Side-chain preferences of a minibinder against an actinomycete amidohydrolase

An arginine near the start of the target chain stands out at this site, a positive charge on a helix that otherwise offers the binder mostly nonpolar side chains. The target is an amidohydrolase family protein from Actinomycetes, possibly a single domain of it, and the binder has 68 residues. Nothing here rests on binding measurements, since every structure and outcome is a prediction.

Target sequence: MLWDRAQSLDVPLYLHPSNGVDVADVLSGHPELIGPMWSWGIDTSSHVLRLIFGGVFDRFPTAKLLVGHMGEGLPYALWRLDSRWDFHHHHGVELSLGHPSAYLRRNLWVTTGGVCDVPPLRCAIDALGADRVLFATDYPFESIPVATEFLRSARIFEAEREMISHANAEQLLQIDPVPVG

Starting binder sequence: MRFVEALQLKLRFPDGIYYIVISRKDKKMAKRALEFVDEVLEELPDEIEVDEEDLEEFKEELREIINS

Predicted structure:
């Protein structure tokens, strides 16, 4: 299937928002919230959770998933997801890694695309690790100079800036890294 | 500050929209991406929507990377 081929060829997949139908009921009467402003983030983050709880990453443990917009809130939610998993009925779902957050830390990378702000960046770094964050732009819906100035001026460690600007992408996309020795 | 330039192709599946993303400078990833696209379209031809013009451009750019 799609994930079988992605894993066997080691091709990362970048998830894009789609299908916001169920979310639309909650936002009834507020069409301004449908789309990239709000409902796409709910749609995308819910899709990631459906992959986890549907067992995709247990079946394909080395599959790699990218999500834009600093992870659509998922880095913020790791503790809450695990806490609710521990205290509530699992409804027949089994997670080989024990907790939902374990899959987010193993199989997910996030990009900065569409979010040029430090608080979500710091959340993603602290929750997932600086090695899991890639610089990207939401071209043509985002100014490239705005995005690059954001990363240049962000109050993060220089090692983190180097990882986010290029080194993580070189590792994930299998770009020939600078030879070591 | 250095950045990575990438190519992408949009694939629409019944259960989601995914992009394949590859570096313009990595011949190995370009080969794997070409294999991935060919295999997925062969295995799941009725389940996948892709813009044919975008697909042709993506494949041609991959071939240029491979042969560079």
């Amino acid at each position: 299937m799609l994930w079988d081929r992605a894993q066997s060829l080691d091709v990362p997949l970048y998830l894009h928002p789609s299908n916001g139908v169920d979310v639309a009921d909650v936002l009834s009467g507020h069409p301004e919230l449908i789309g990239p402003m709000w409902s796409w983030g709910i749609d995308t983050s819910s899709h990631v959770l459906r992959l986890i709880f549907g067992g995709v990453f247990d079946r394909f443990p080395t599959a790699k998933l990218l999500v834009g917009h600093m992870g659509e809130g998922l880095p913020y939610a790791l503790w809450r997801l695990d806490s609710r998993w521990d205290f509530h009925h699992h409804h027949g779902v089994e997670l080989s890694l024990g907790h939902p957050s374990a899959y987010l830390r193993r199989n997910l990378w996030v990009t900065t695309g569409g979010v040029c702000d430090v608080p979500p960046l710091r959340c993603a770094i602290d929750a997932l690790g600086a090695d899991r964050v890639l610089f990207a732009t939401d071209y043509p819906f985002e100014s490239i100079p705005v995005a690059t100035e954001f990363l240049r001026s962000a109050r993060i460690f220089e090692a983190e800036r180097e990882m986010i600007s290029h080194a993580n992408a070189e590792q994930l996309l299998q770009i020939d890294p600078v030879p070591v020795g | 500050m250095r950045f990575v330039e990438a190519l992408q192709l949009k694939l629409r599946f019944p259960d989601g929209i995914y992009y394949i993303v590859i570096s313009r400078k990595d011949k190995k990833m370009a080969k794997r991406a070409l294999e991935f696209v060919d295999e997925v379209l062969e295995e799941l031809p009725d389940e996948i929507e892709v813009d044919e013009e975008d697909l042709e451009e993506f494949k041609e750019e991959l071939r240029e990377i491979i042969n560079s």

The arginine is target R5, which forms salt bridges with binder E39 and E43. The binder's second strand pairs with the target backbone at Y14 and H16, while its N-terminal loop lies against target F135, L151 and S165. Each candidate carries binder mutations and is compared with the parent sequence, the best design up to that point.

The first candidate, Y to F at position 19, ranks better and becomes the parent sequence. Both residues pair with the backbone of target Y14 and pack on H16, so the hydroxyl appears dispensable. The gain may lie nearby, where binder V21 and S23 now engage target L173, although S23 leaves I175.

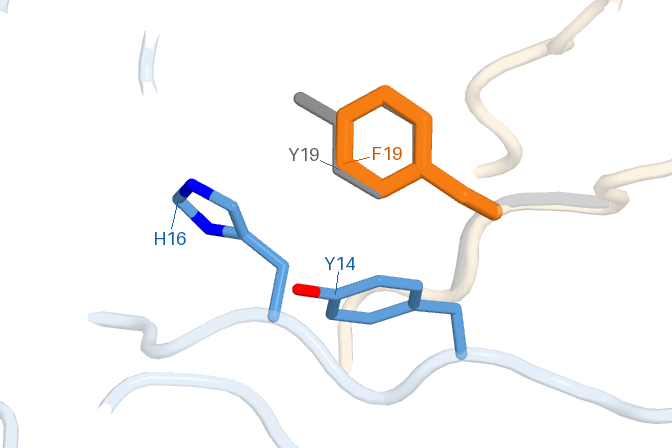
Y to F at position 19 beside target Y14 and H16, with the old side chain gray, the new one orange and target residues blue. These views use one predicted model apiece and draw its polar contacts as dashes; only those that persist from model to model count as bonds in the text.

M to L at position 29 comes out behind and is dropped. The helix methionine reaches target V11, P12 and I175, whereas the branched leucine meets only L173. Binder V21 and S23 also lose their hold on L173, suggesting that leucine unsettles the local packing in this background.

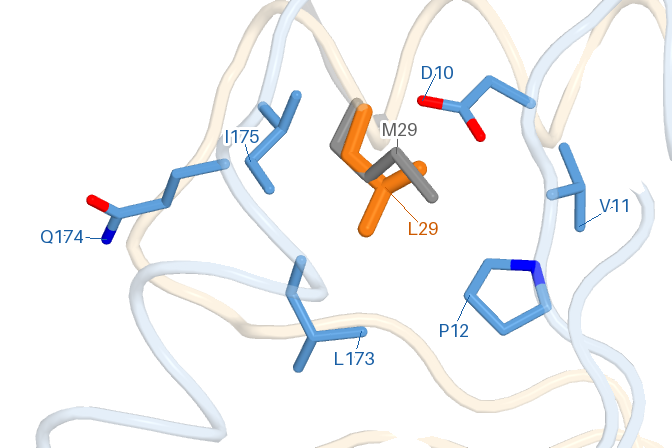
M to L at position 29, with target V11, P12, L173 and I175.

With M to H at position 1, the design ranks far worse. Methionine lies against target L151, R152, R161 and S165; histidine abandons them for Y14, and binder R2 lets go of S165 and H166. A flexible, nonpolar side chain probably holds this loop in place better than a polar ring.

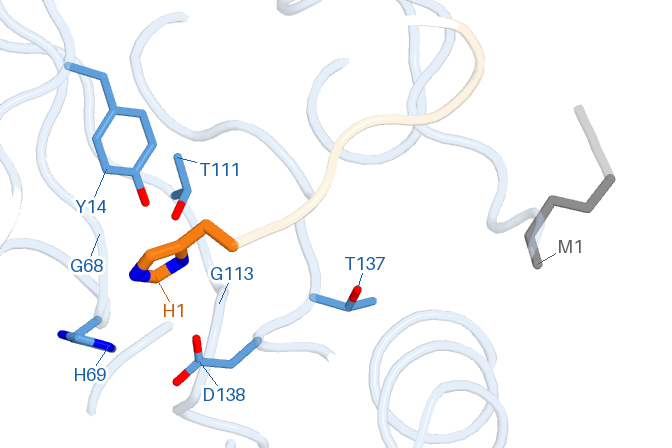
M to H at position 1 near target Y14, H69 and T137, with the old binder laid onto the new pose.

R to Y at position 32 falls far behind in the prediction. The helix arginine forms a salt bridge with target D10 and rests on I175. Tyrosine is neutral and stiffer and may fit poorly, but this candidate cannot be placed reliably on the target, so the cause is uncertain.

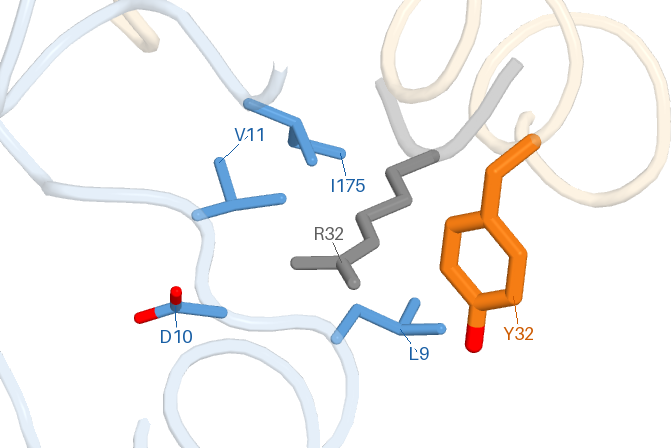
R to Y at position 32 near target D10 and I175, with the variant laid onto the earlier design's pose.

D to G at position 15 ranks far worse. Aspartate only grazes target H47 and glycine only grazes S18, so local contacts do not explain the result. Glycine may loosen the loop leading into the binder's pairing strand; farther along, binder S23 loses target L173 and Q174.

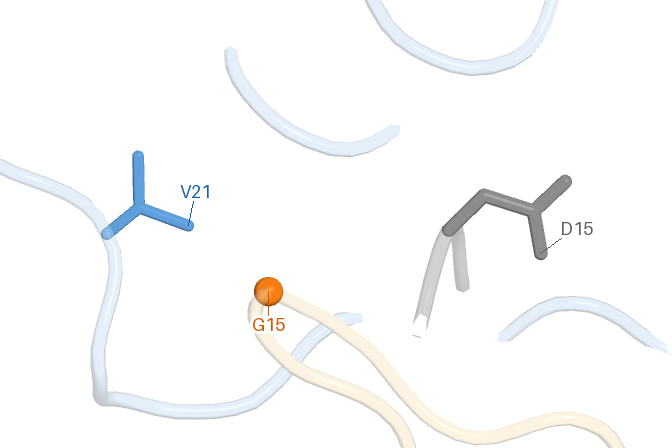
D to G at position 15 near target V21, with the old binder laid onto the new pose.

E to D at position 39 leaves the ranking about level, and the parent sequence stays. The shorter acid no longer packs on target R5 but keeps the salt bridge, so either length seems adequate.

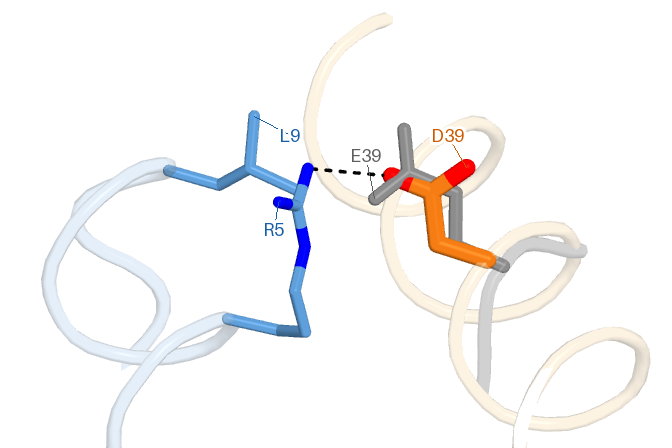
E to D at position 39, beside target R5 and L9.

A candidate combining R to E at position 2, F to W at position 3 and F to L at position 19 comes out far behind. Binder E2 gives up hydrogen bonds to target S165 and H166 and puts a negative charge beside E170, formerly a salt-bridge partner. Binder W3 trades S165 for T137 and I144, while L19 preserves the strand pairing. Repulsion is a plausible cause, but no mutation is isolated.

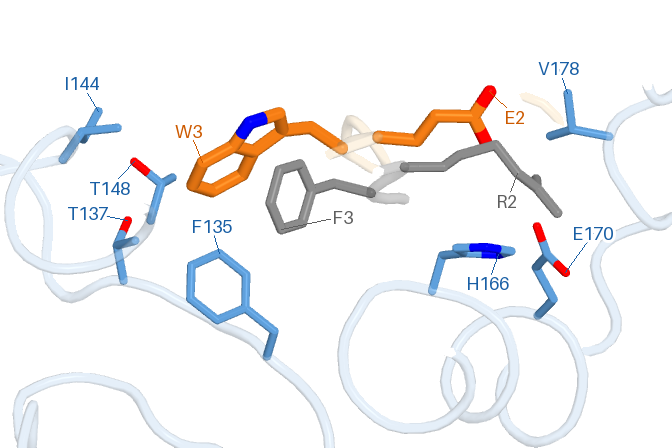
F to W at position 3 and R to E at position 2, with target F135, T148, H166 and E170.

Together, F to W at position 19, D to M at position 26 and A to S at position 33 rank far worse. Tryptophan keeps the pairing with target Y14, and serine, like alanine, scarcely reaches V11. Methionine loses aspartate's hydrogen bonds to the backbone of target I175 and D176, and binder V21 and S23 leave L173. The cost cannot be assigned to any one change.

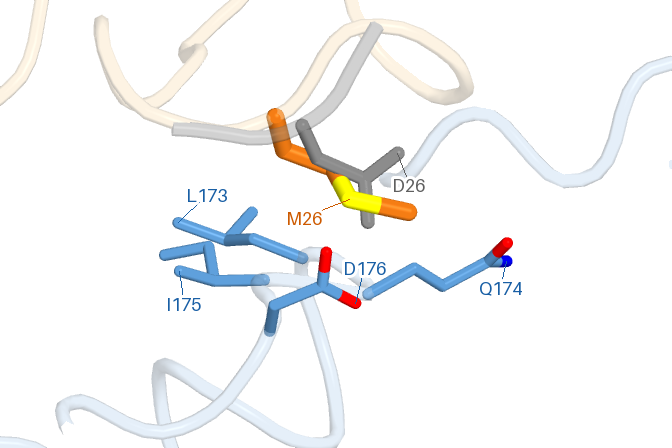
D to M at position 26, with target Q174, I175 and D176.

F to I at position 3, K to R at position 28 and E to S at position 39 jointly land far behind. Isoleucine keeps target F135 but misses T148 and S165. Arginine retains the salt bridge to target D176, while serine reduces the one with R5 to a hydrogen bond. Thinner packing and the lost charge pair may both contribute.

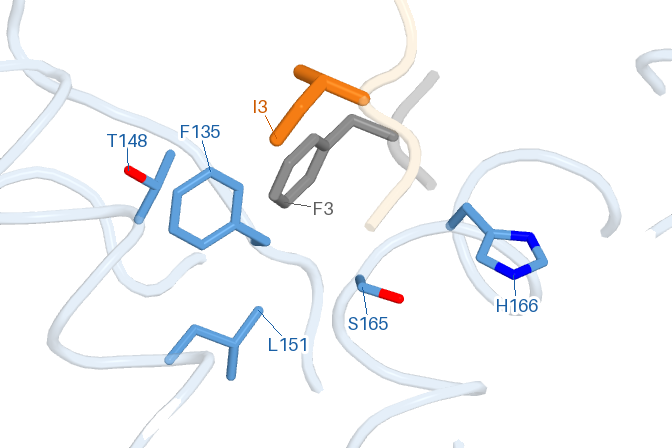
F to I at position 3, with target F135, T148 and S165.

K to L at position 28 ranks about the same and is not kept. Leucine still packs on target I175 but forfeits the salt bridge to D176, which therefore seems to add little.

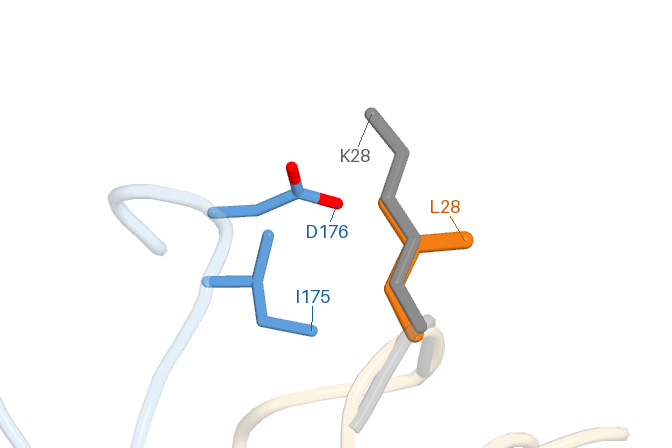
K to L at position 28, beside target I175 and D176.

D to S at position 26 comes out ahead and is carried forward. The loop aspartate sits close to the like charge of target D176. Serine removes that charge and hydrogen bonds to the backbone of Q174, while binder V4, S23 and K25 settle on I175. Relief of repulsion probably helps, though the earlier methionine combination suggests that neutrality alone is no guarantee.

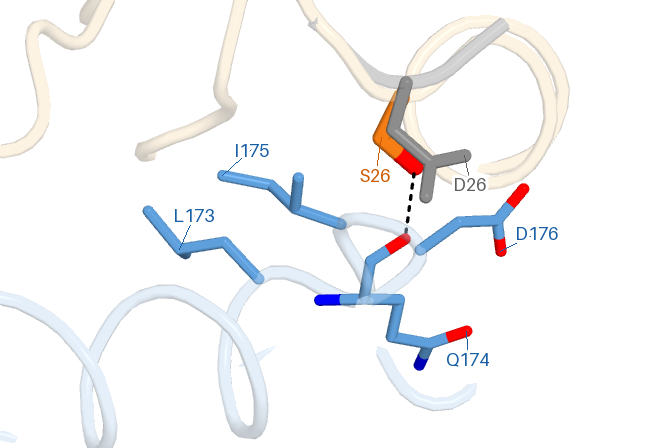
D to S at position 26, with target Q174, I175 and D176.

The ranking is essentially unchanged by F to Y at position 3, I to T at position 17 and F to H at position 19, and none is adopted. Tyrosine keeps target F135, T148 and S165. The two strand residues still pair with H16 and Y14, bonds made by the backbone that plausibly tolerate different side chains.

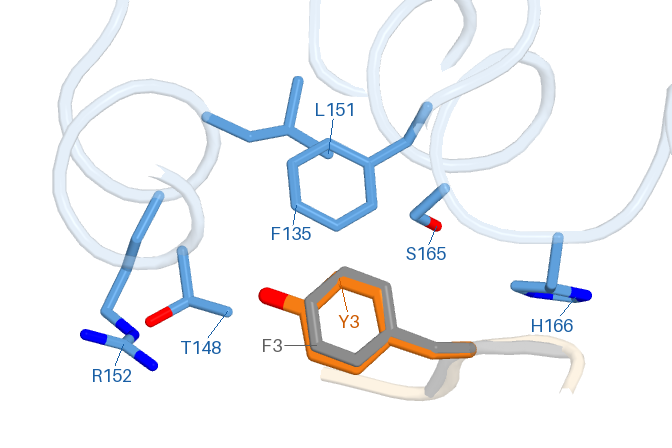
F to Y at position 3, with target F135, T148 and S165.

K to R at position 28 makes no appreciable difference, so lysine remains. In this parent sequence, either long basic side chain hydrogen bonds to target Q174.

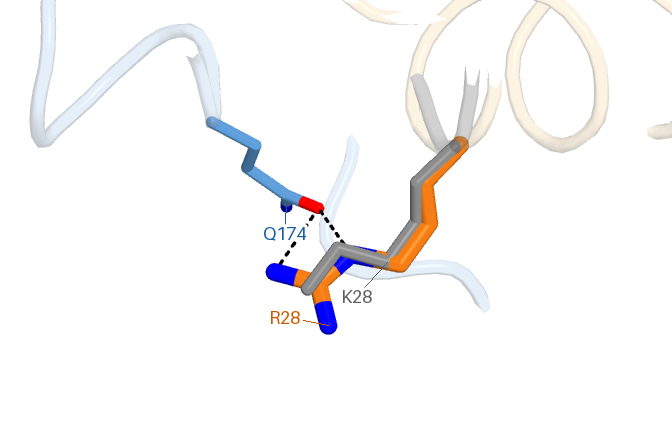
K to R at position 28, beside target Q174.

With F to L at position 36, the candidate ranks level with the parent sequence, which is retained. Leucine holds target R5, L9 and V11 but loses L2, A6 and L13, and binder R32 exchanges its D10 salt bridge for a hydrogen bond to the L9 backbone. A smaller nonpolar residue apparently suffices.

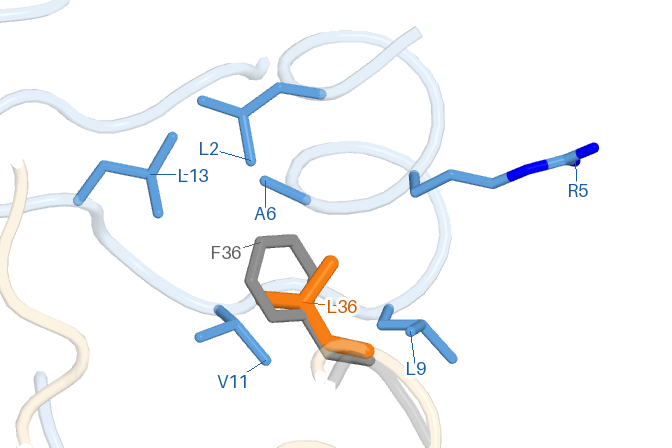
F to L at position 36, with target L2, R5, A6, L9, V11 and L13.

On its own, F to Y at position 3 ranks about the same and is set aside. The ring still covers target F135, T148 and S165, so the hydroxyl seems tolerated, although binder R2 loses its backbone hydrogen bond to S165.

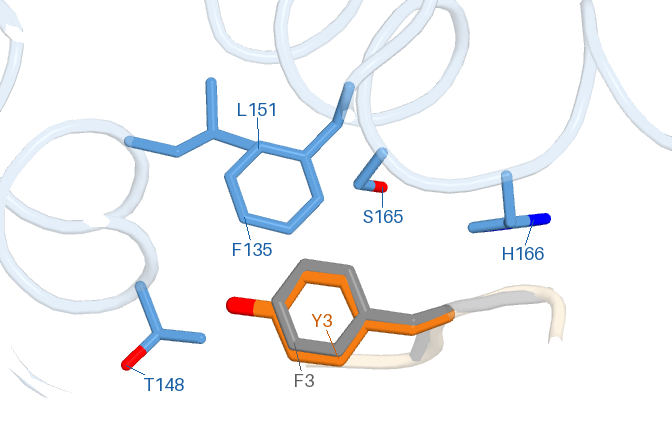
F to Y at position 3, beside target F135, T148 and S165.

The combination of M to L at position 29, E to R at position 35 and L to M at position 44 ranks better and becomes the parent sequence. Leucine keeps methionine's contacts with target V11, L173 and Q174, arginine packs on L9 as glutamate does, and position 44 makes no lasting contact. Binder E43 regains its salt bridge to target R5, but the contacts do not reveal which mutation helps. Leucine alone ranked worse before serine arrived at position 26, so its effect may depend on context.

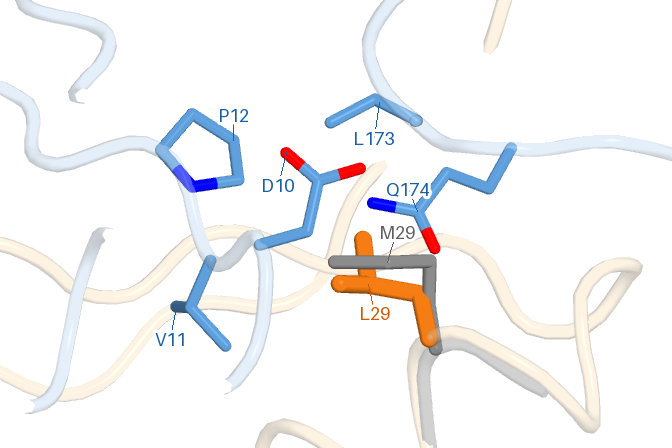
M to L at position 29, with target V11, L173 and Q174.

F to Y at position 13, L to E at position 29 and R to D at position 32 together come out far behind. Tyrosine still packs on target L2, but both acids make only glancing contact, giving up leucine's packing and arginine's bonds to target D10 and Q174. Negative charge near D10 and the nonpolar V11 is a likely, though unisolated, cause.

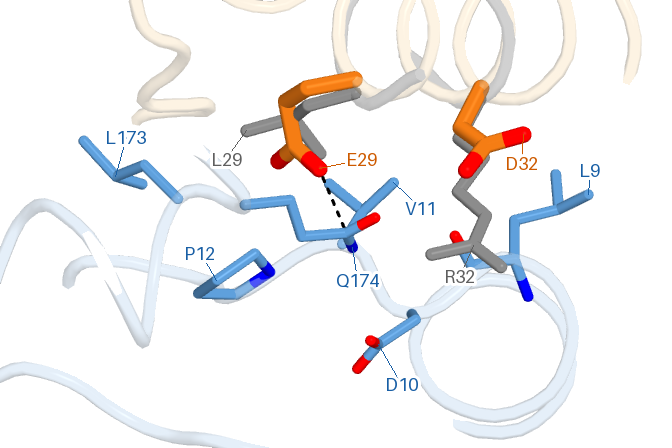
L to E at position 29 and R to D at position 32, with target D10, V11, L173 and Q174.

The best design overall carries F19, S26, L29, R35 and M44. It ranks far better than the start, and its interface is predicted with confidence.

Final binder sequence: MRFVEALQLKLRFPDGIYFIVISRKSKKLAKRALRFVDEVLEEMPDEIEVDEEDLEEFKEELREIINS

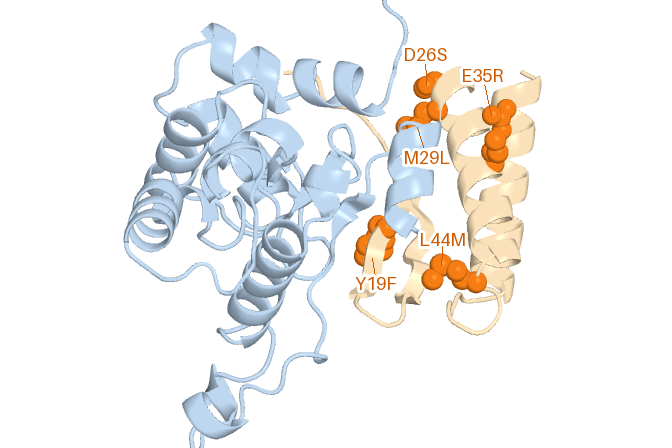
The final complex, target pale blue and binder pale orange, with side chains that differ from the start as orange spheres.

Against this target, the predictions favor an N-terminal loop with methionine at position 1 by target L151, arginine at 2 facing E170, and phenylalanine or tyrosine at 3 on F135. Positions 17 and 19 should pair with target H16 and Y14, with phenylalanine preferred to tyrosine at 19. Small, neutral serine suits position 26 near target D176. The helix does best with a nonpolar residue at 29, arginine at 32 toward D10, phenylalanine or leucine at 36, and acids at 39 and 43 facing R5, while position 28 is permissive. The predictions disfavor histidine at 1, glycine at 15 and tyrosine at 32 and, on the weaker evidence of combined mutations, acids at 2, 29 and 32.